# Shaping a nanobody against a gene transfer agent protein

The target was a gene transfer agent protein from Alphaproteobacteria: MSVSRELQTAILNALVADAGVGALVGDRIYDGMPSNGQYPCITVGPTDSFNEDLACVDARTETVQLDVWSRDQGRMGPCKDICDAVKDALHLADITLTQHALIRIRTGGIRVFRDADGITAHGVVTVEADLEEING

The starting binder was a nanobody of 119 residues: EVQLVESGGGLVQPGRSLTLSCAASGFIGGPDFMGWYRQAPGKQRELVAAIDNRKTYYADSVKGRFTISRDNAKNSIYLQMNSLRPEDTALYYCARHELSPLLKVKLVWGQGTQVTVSS

Predicted complex (target, then binder):
């Protein structure tokens, strides 16, 4: 399993384990939006990887996009609340990978806006993980 | 393979208390989320209280009256229900999140225990 997939799985597990997130979205935390997806929900999106240096070993930054979706007649407050719960869940997450040490994890940014339909709020939470390889 | 068994339900008068218990057995791994849900006749199942290894959450309708707690040595959670009202009458379910190898989130449910609050 790639480190990107391991990280995605670990982030999903941290969100699923969190009582704050669960109170707001229940079990509606998806690896991609299913055809029968319900609101409010969180979807765990694609990852991007960046190598960070020339002279040192095997450090990289992984970025995962989380999408938060809510419908309350276009009100963005509920979506912002879910994004805050996600940030709190990841702040305390205990993430273990097979071939990398987690140096740190943080939310790189939270953006919330209303979709063109006027009723759906969409939050984008960017999660950044700094990793160092521990197995040769 | 996780099994959840609820107990402690019953018939009580308004203003009284009950304690619900939920014991987990089988292989217990994965996410730490556990919760109490309830379903009154003709209504949707709703989250009442939830607990993980760090914090607790309560529905507004039960804040200040209900307390969720966990005993990790017994793999159990509890719901202390004080100042019970007729509108608390429902079938109460214990639930736990699981994450499948295919990254599908699901809730594993117990059988439920009936709480009836009436004069």
């Amino acid at each position: 399993m790639s480190v990107s997939r391991e990280l995605q799985t670990a982030i999903l597990n941290a969100l699923v384990a969190d009582a704050g997130v669960g109170a707001l979205v229940g079990d509606r935390i998806y690896d991609g939006m299913p055809s029968n997806g319900q609101y409010p929900c969180i979807t765990v999106g694609p990852t991007d990887s960046f190598n960070e240096d020339l002279a040192c070993v095997d450090a990289r930054t992984e970025t995962v996009q989380l999408d938060v979706w809510s419908r309350d007649q276009g009100r963005m407050g509920p979506c912002k609340d879910i994004c805050d719960a996600v940030k709190d869940a990841l702040h305390l997450a205990d993430i273990t990978l097979t071939q990398h040490a987690l140096i740190r994890i943080r939310t790189g940014g939270i953006r919330v806006f209303r979709d063109a339909d006027g009723i759906t709020a969409h939050g984008v939470v960017t999660v950044e993980a700094d990793l160092e390889e521990i197995n040769g | 393979e996780v099994q959840l068994v609820e107990s402690g339900g019953g018939l009580v008068q308004p203003g009284r208390s009950l304690t619900l218990s939920c014991a987990a057995s089988g292989f217990i791994g994965g996410p730490d989320f556990m919760g109490w849900y309830r379903q009154a006749p003709g209504k949707q199942r709703e989250l009442v209280a939830a607990i993980d290894n760090r914090k607790t959450y309560y529905a507004d309708s039960v804040k200040g009256r209900f307390t969720i707690s966990r005993d990790n040595a017994k793999n159990s959670i509890y719901l202390q229900m004080n100042s019970l009202r007729p509108e608390d009458t429902a079938l109460y379910y214990c639930a736990r999140h699981e994450l499948s190898p295919l990254l599908k989130v699901k809730l594993v449910w117990g059988q439920g225990t009936q709480v009836t609050v009436s004069s």

The site was largely helical. Target Leu12, Val16, Ala17, Ala19 and Ala23 offered nonpolar surface, and two loop residues, Asp18 and Asp27, added negative charge. The nanobody met this patch with all three binding loops, CDR1, CDR2 and CDR3.

Every structure and outcome here was computed by comparing predicted complexes, not measured. Numbering runs sequentially along each chain and follows no antibody scheme. All mutations were made in the binder, each time on the best design so far, which we will call the incumbent.

## Design 1

We began with proline 31 to valine, histidine 97 to phenylalanine and leucine 107 to lysine. Relative to the incumbent, these seemed in the prediction to strongly disfavor complex formation.

Binder Pro31 had rested on target Val16 and Ala17, His97 had hydrogen-bonded to the target's Val16 backbone, and Leu107 had lain against target Asp27. Phenylalanine cannot make that bond, but with no reliable pose to inspect, the cause stayed open.

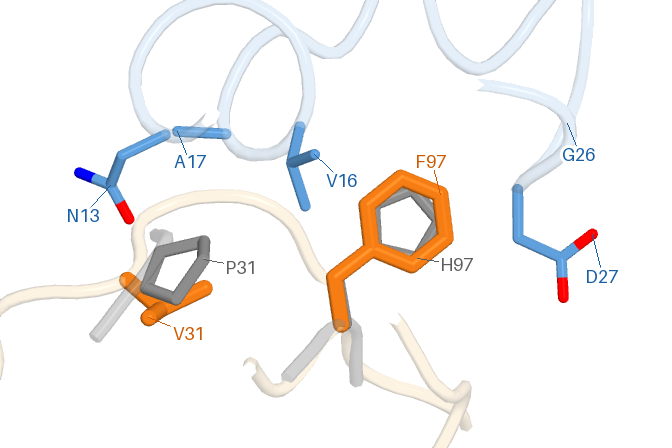
Histidine 97 to phenylalanine and proline 31 to valine, overlaid on the earlier pose, with old side chains gray, new ones orange and target residues, including Val16, Ala17 and Asp27, blue. Each close-up shows one of several predicted models, with close polar atoms joined by dashes; the discussion ignores those that don't recur across predictions.

## Design 2

Isoleucine 51 to phenylalanine, with arginine 54 to tryptophan, was expected to weaken binding greatly.

Binder Ile51 had only grazed target Ala19, whereas Arg54 had hydrogen-bonded to the backbone of target Leu92. The variant could not be placed with confidence. Perhaps two bulky rings suited CDR2 poorly.

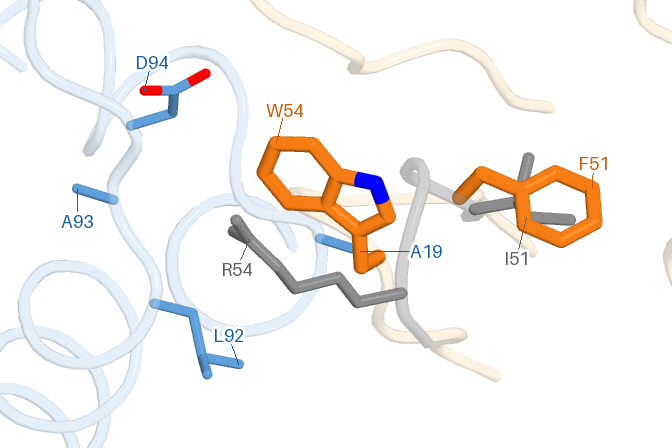
Arginine 54 to tryptophan and isoleucine 51 to phenylalanine, overlaid on the earlier pose near target Ala19 and Leu92.

## Design 3

Given phenylalanine 33 to arginine and leucine 103 to tyrosine, the nanobody was predicted to bind far worse.

Binder Phe33 had covered target Ala17, Ala19 and Gly22, while Leu103 had touched target Leu12. No convincing pose emerged. Such small residues give a ring somewhere to lie, but probably offer little to a charged arginine.

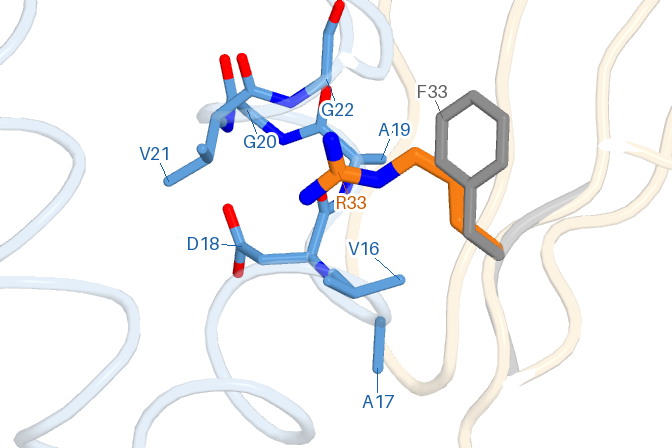
Phenylalanine 33 to arginine, overlaid on the earlier pose near target Ala17, Ala19 and Gly22.

## Design 4

Once the binder acquired histidine 97 to arginine and valine 105 to arginine, the modelled complex was much less stable.

Both original residues had contacted target Val16 and Asp27, and binder Val105 also reached target Ile29. Arginine can pair with aspartate, yet no dependable arrangement appeared. Covering the nonpolar residues may have mattered more than matching the charge.

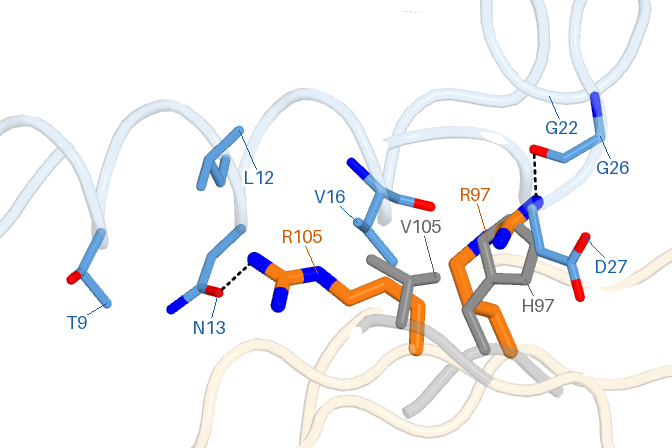
Valine 105 and histidine 97 each changed to arginine, with target Val16, Gly26 and Asp27.

## Design 5

Carrying isoleucine 51 to valine, lysine 55 to alanine and leucine 103 to isoleucine, the binder formed a far weaker predicted interaction than the incumbent.

The pose became uncertain. Alanine could not keep the salt bridge from binder Lys55 to target Asp18, a plausible cost, although the subtler mutations beside target Ala19 and Leu12 may have contributed.

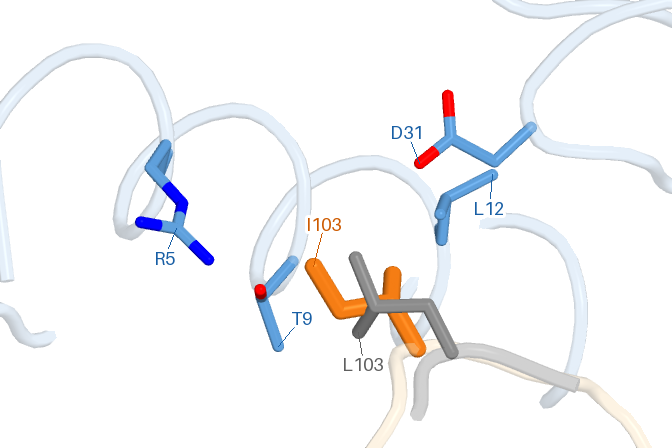
Leucine 103 to isoleucine, with target Arg5, Thr9 and Leu12.

## Design 6

The binder was changed by aspartate 32 to isoleucine and tyrosine 57 to tryptophan. What followed was an enhancement of predicted binding.

Binder residue 32 still only brushed target Ala17, and residue 57 still leaned on target Ala23, so the contacts did not explain the gain. A broader ring may have covered the alanine better, or shedding a negative charge may have helped near an acidic site. Both mutations were carried forward in the new incumbent.

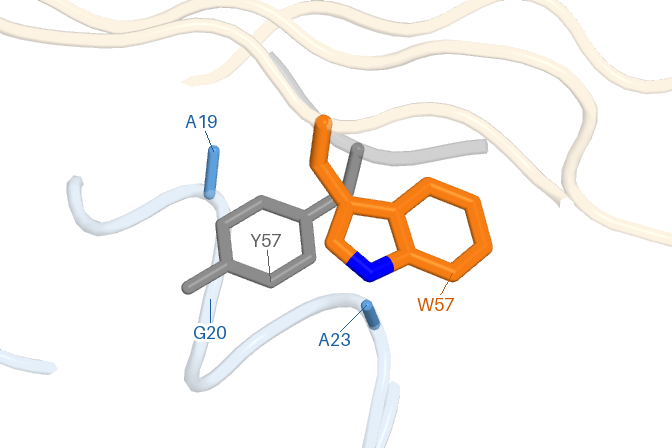
Tyrosine 57 to tryptophan, with target Ala19, Gly20 and Ala23.

## Design 7

Against this incumbent, histidine 97 to leucine with lysine 106 to serine seemed, by computation, to disfavor the complex heavily.

Leucine could not reproduce the hydrogen bond from binder His97 to target Val16, and serine removed a positive charge at the fringe of target Asp27. No trustworthy pose remained, and neither mutation could be singled out.

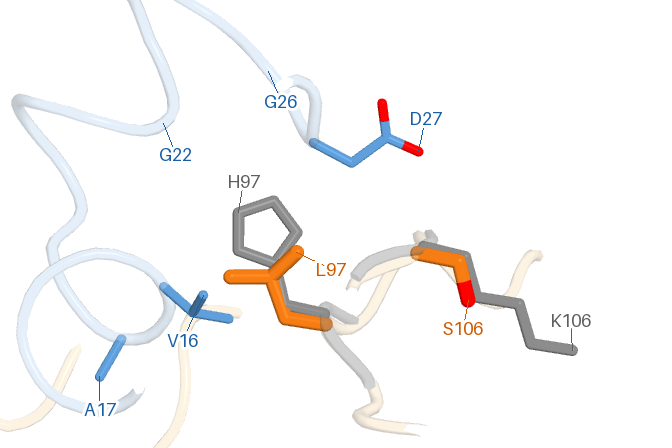
Histidine 97 to leucine and lysine 106 to serine, overlaid on the earlier pose near target Val16 and Asp27.

## Design 8

Leucine 99 to tryptophan, leucine 103 to methionine and leucine 107 to tryptophan were expected to weaken binding sharply.

These CDR3 leucines had lain along target Thr9, Leu12, Asn13 and Asp27, with the backbone of binder Leu107 hydrogen-bonded to that aspartate. The replacements were still hydrophobic, yet gave no clear pose, suggesting that size and shape also counted.

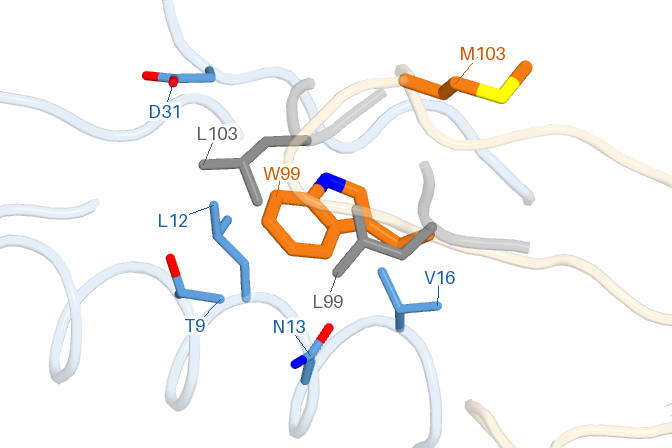
Leucine 99 to tryptophan and leucine 103 to methionine, with target Thr9, Leu12 and Asn13.

## Design 9

Given lysine 55 to tyrosine and leucine 99 to serine, the nanobody was computed to bind much worse.

Tyrosine lacked the charge to pair with target Asp18, and serine was probably too small and polar to cover target Leu12 and Asn13 as leucine had. Either loss could explain why the binder found no settled position.

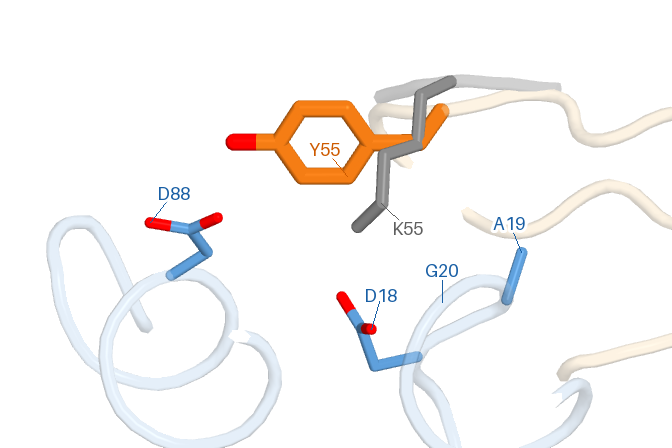
Lysine 55 to tyrosine, overlaid on the earlier pose near target Asp18 and Ala19.

## Design 10

With proline 31 to threonine, phenylalanine 33 to leucine and isoleucine 51 to methionine, the predicted complex became far less stable.

Binder Pro31 and Phe33 had together covered target Val16, Ala17, Ala19 and Gly22, with Ile51 at the margin. Losing both proline's rigidity and the flat aromatic face may have loosened CDR1, though the pose was too doubtful to tell.

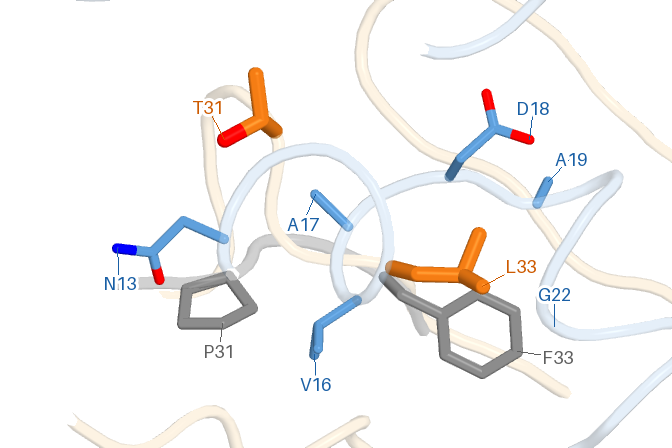
Phenylalanine 33 to leucine and proline 31 to threonine, overlaid on the earlier pose near target Val16, Ala17 and Ala19.

## Design 11

Carrying isoleucine 51 to methionine, arginine 54 to histidine and lysine 55 to serine, the binder made a much weaker modelled interaction.

In the incumbent, Ile51 and Arg54 only skimmed the target, while Lys55 held its salt bridge to target Asp18. Once again, a design lacking that lysine had no credible pose, although the lysine was never changed alone.

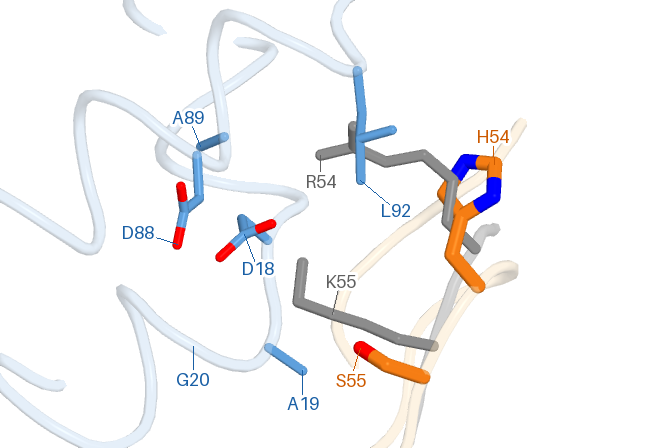
Arginine 54 to histidine and lysine 55 to serine, with target Asp18, Asp88 and Leu92.

## Design 12

Next came tryptophan 57 back to tyrosine, histidine 97 to lysine and lysine 106 to serine. What followed was a severe impairment of predicted binding.

The old residues had met target Ala23, Val16 and Asp27, and the new ones could not be placed reliably. Tyrosine had served in the starting binder, so suspicion fell more on adding a charge beside target Val16 or removing one near target Asp27.

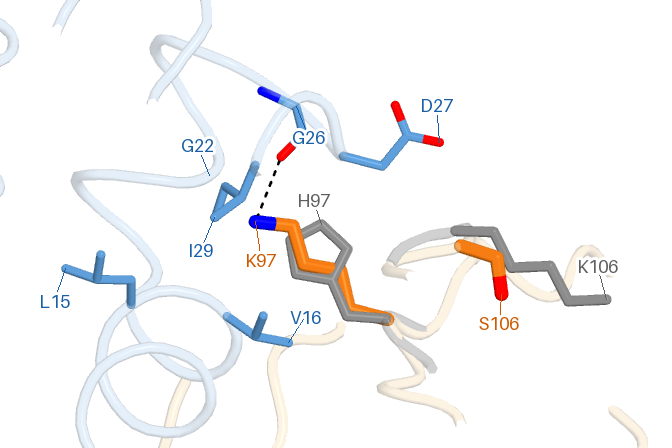
Histidine 97 to lysine and lysine 106 to serine, with target Val16, Asp27 and Ile29.

## Design 13

Relative to the incumbent, proline 31 to isoleucine, isoleucine 32 to asparagine and histidine 97 to leucine seemed in the prediction to strongly favor complex formation.

Binder Leu97 gave up histidine's hydrogen bond but nestled against target Gly26 as well as Val16 and Asp27. Binder Ile31 touched the target less than proline had, and Asn32 only brushed target Val16 and Ala17.

Unchanged residues also gained contacts. Binder Phe33 formed a backbone-to-backbone hydrogen bond with target Val16 and traded contact with Ala17 for Asp18, while binder Leu103 reached target Gln8.

Recall that Leu97 had fared badly in design 7. Here it may have benefited from a reshaped CDR1, or from keeping binder Lys106. No single mutation could take the credit, and all three passed into the new incumbent.

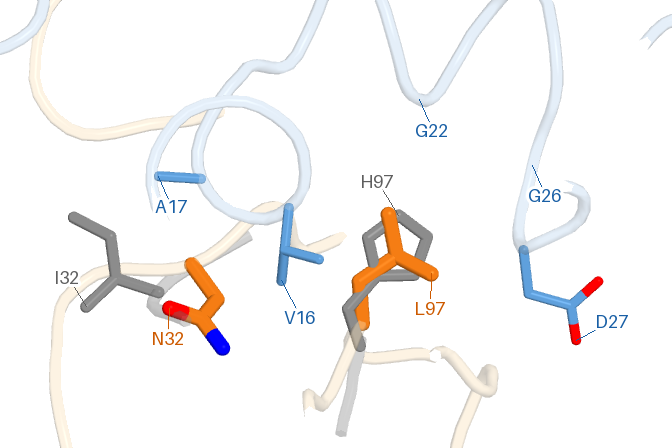
Histidine 97 to leucine and isoleucine 32 to asparagine, with target Val16, Ala17, Gly26 and Asp27.

## Design 14

Aspartate 52 to tryptophan, glutamate 98 to valine and leucine 99 to serine were expected to weaken binding greatly.

Binder Asp52 had sat near the like charge of target Asp18, but had also hydrogen-bonded to the target's Ala19 backbone. Binder Glu98 had no steady contact. No firm pose survived, so any relief of repulsion was perhaps outweighed by losing that bond and the leucine on target Leu12.

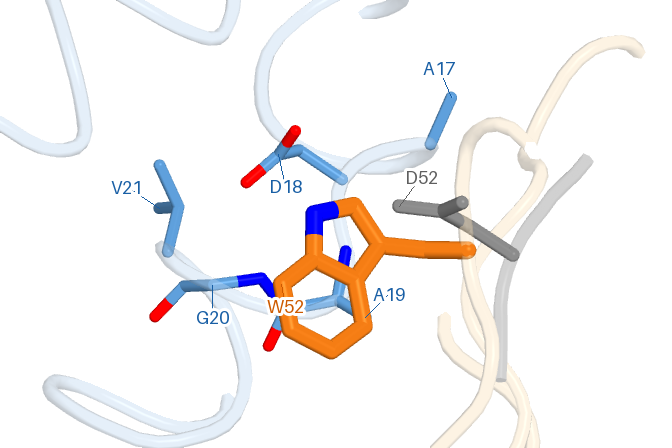
Aspartate 52 to tryptophan, overlaid on the earlier pose near target Asp18 and Ala19.

## Design 15

Given alanine 50 to aspartate, leucine 103 to aspartate and leucine 107 to arginine, the nanobody was predicted to bind far worse.

Charges replaced nonpolar side chains beside target Ala19, Leu12 and Asp27, respectively, and the placement became unreliable. Stripping water from an unpaired aspartate is costly, and an arginine near target Asp27 apparently did not compensate.

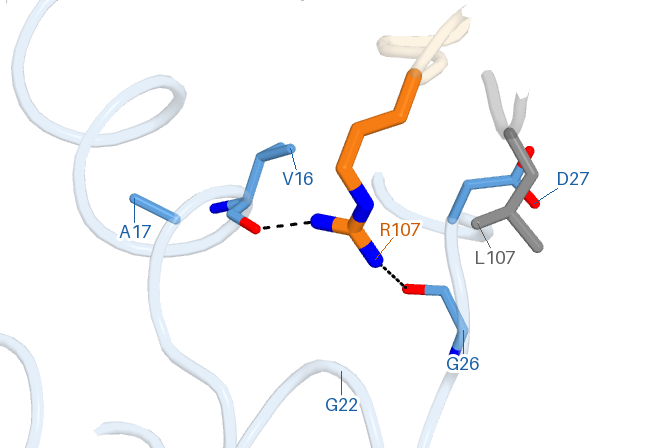
Leucine 107 to arginine, with target Val16, Gly26 and Asp27.

## Design 16

Once the binder acquired leucine 103 to tyrosine and valine 105 to isoleucine, the computed complex was much less stable.

This time the binder moved. Its residue 103 left target Gln8, Thr9 and Leu12 for Arg106, and its residue 105 left target Val16, Asp27 and Ile29 for Leu54, Ala59 and Asp130. The original site may have lacked room for the larger pair.

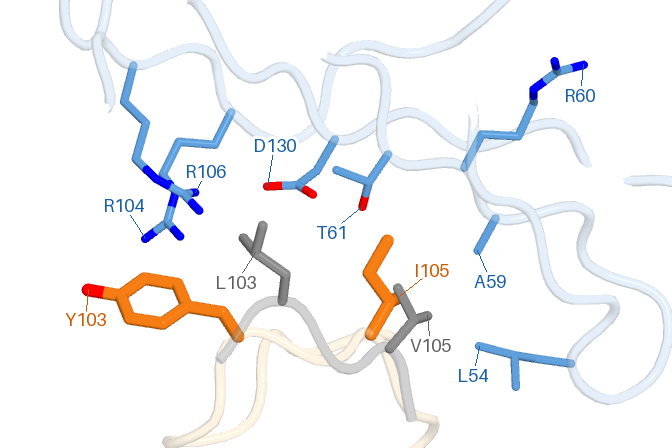
Valine 105 to isoleucine and leucine 103 to tyrosine, with the old binder overlaid on the new pose near target Leu54, Ala59, Arg106 and Asp130.

## Design 17

Carrying arginine 54 to tyrosine, leucine 97 to valine and leucine 103 to threonine, the binder formed a far weaker predicted interaction than the incumbent.

Binder Arg54 had bonded to the target's Leu92 backbone, and the leucines had covered target Val16 and Leu12. The shorter valine and threonine may have fallen short of those surfaces, but there was no secure pose to confirm it.

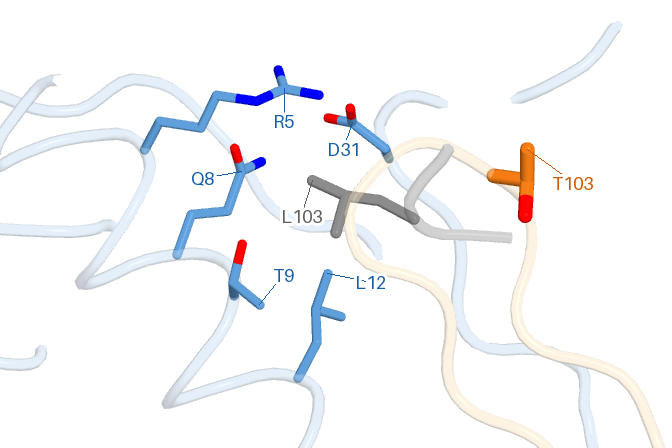
Leucine 103 to threonine, overlaid on the earlier pose near target Gln8, Thr9 and Leu12.

## What this target wants

The best overall was design 13, predicted to bind far better than the start: EVQLVESGGGLVQPGRSLTLSCAASGFIGGINFMGWYRQAPGKQRELVAAIDNRKTWYADSVKGRFTISRDNAKNSIYLQMNSLRPEDTALYYCARLELSPLLKVKLVWGQGTQVTVSS

It kept Trp57 from design 6 and added Ile31, Asn32 and Leu97.

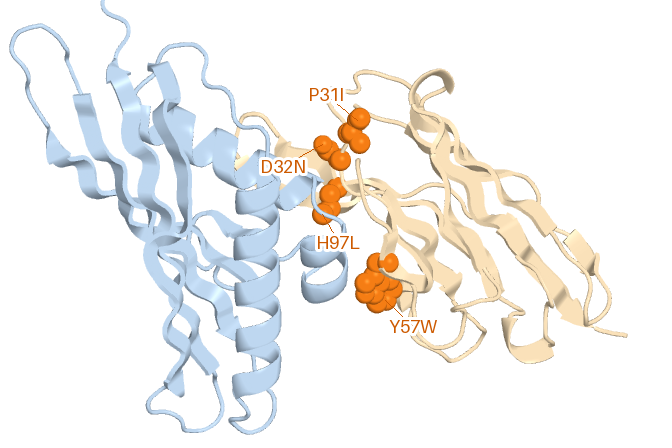
The whole final complex, with the target pale blue, the binder pale orange and side chains that differ from the start as orange spheres.

Because mutations always came in groups, the preferences at single positions remained inferences. In CDR3, the predictions favored medium-sized aliphatic side chains: binder Leu97, Leu99, Leu103, Val105 and Leu107, spread over target Leu12, Val16, Asp27 and Ile29. They favored aromatic rings, binder Phe33 and Trp57, over the target's small Ala19, Gly22 and Ala23, with binder Leu47 alongside. In CDR2 they favored polar partners: binder Asp52 and Arg54 for the target backbone at Ala19 and Leu92, and binder Lys55 for target Asp18.

The predictions disfavored designs that put charges on the nonpolar contacts, enlarged or shortened the CDR3 aliphatic residues, or removed the CDR2 polar partners. They also favored judging a mutation in context, since leucine at binder position 97 appeared in both a large loss and a large gain.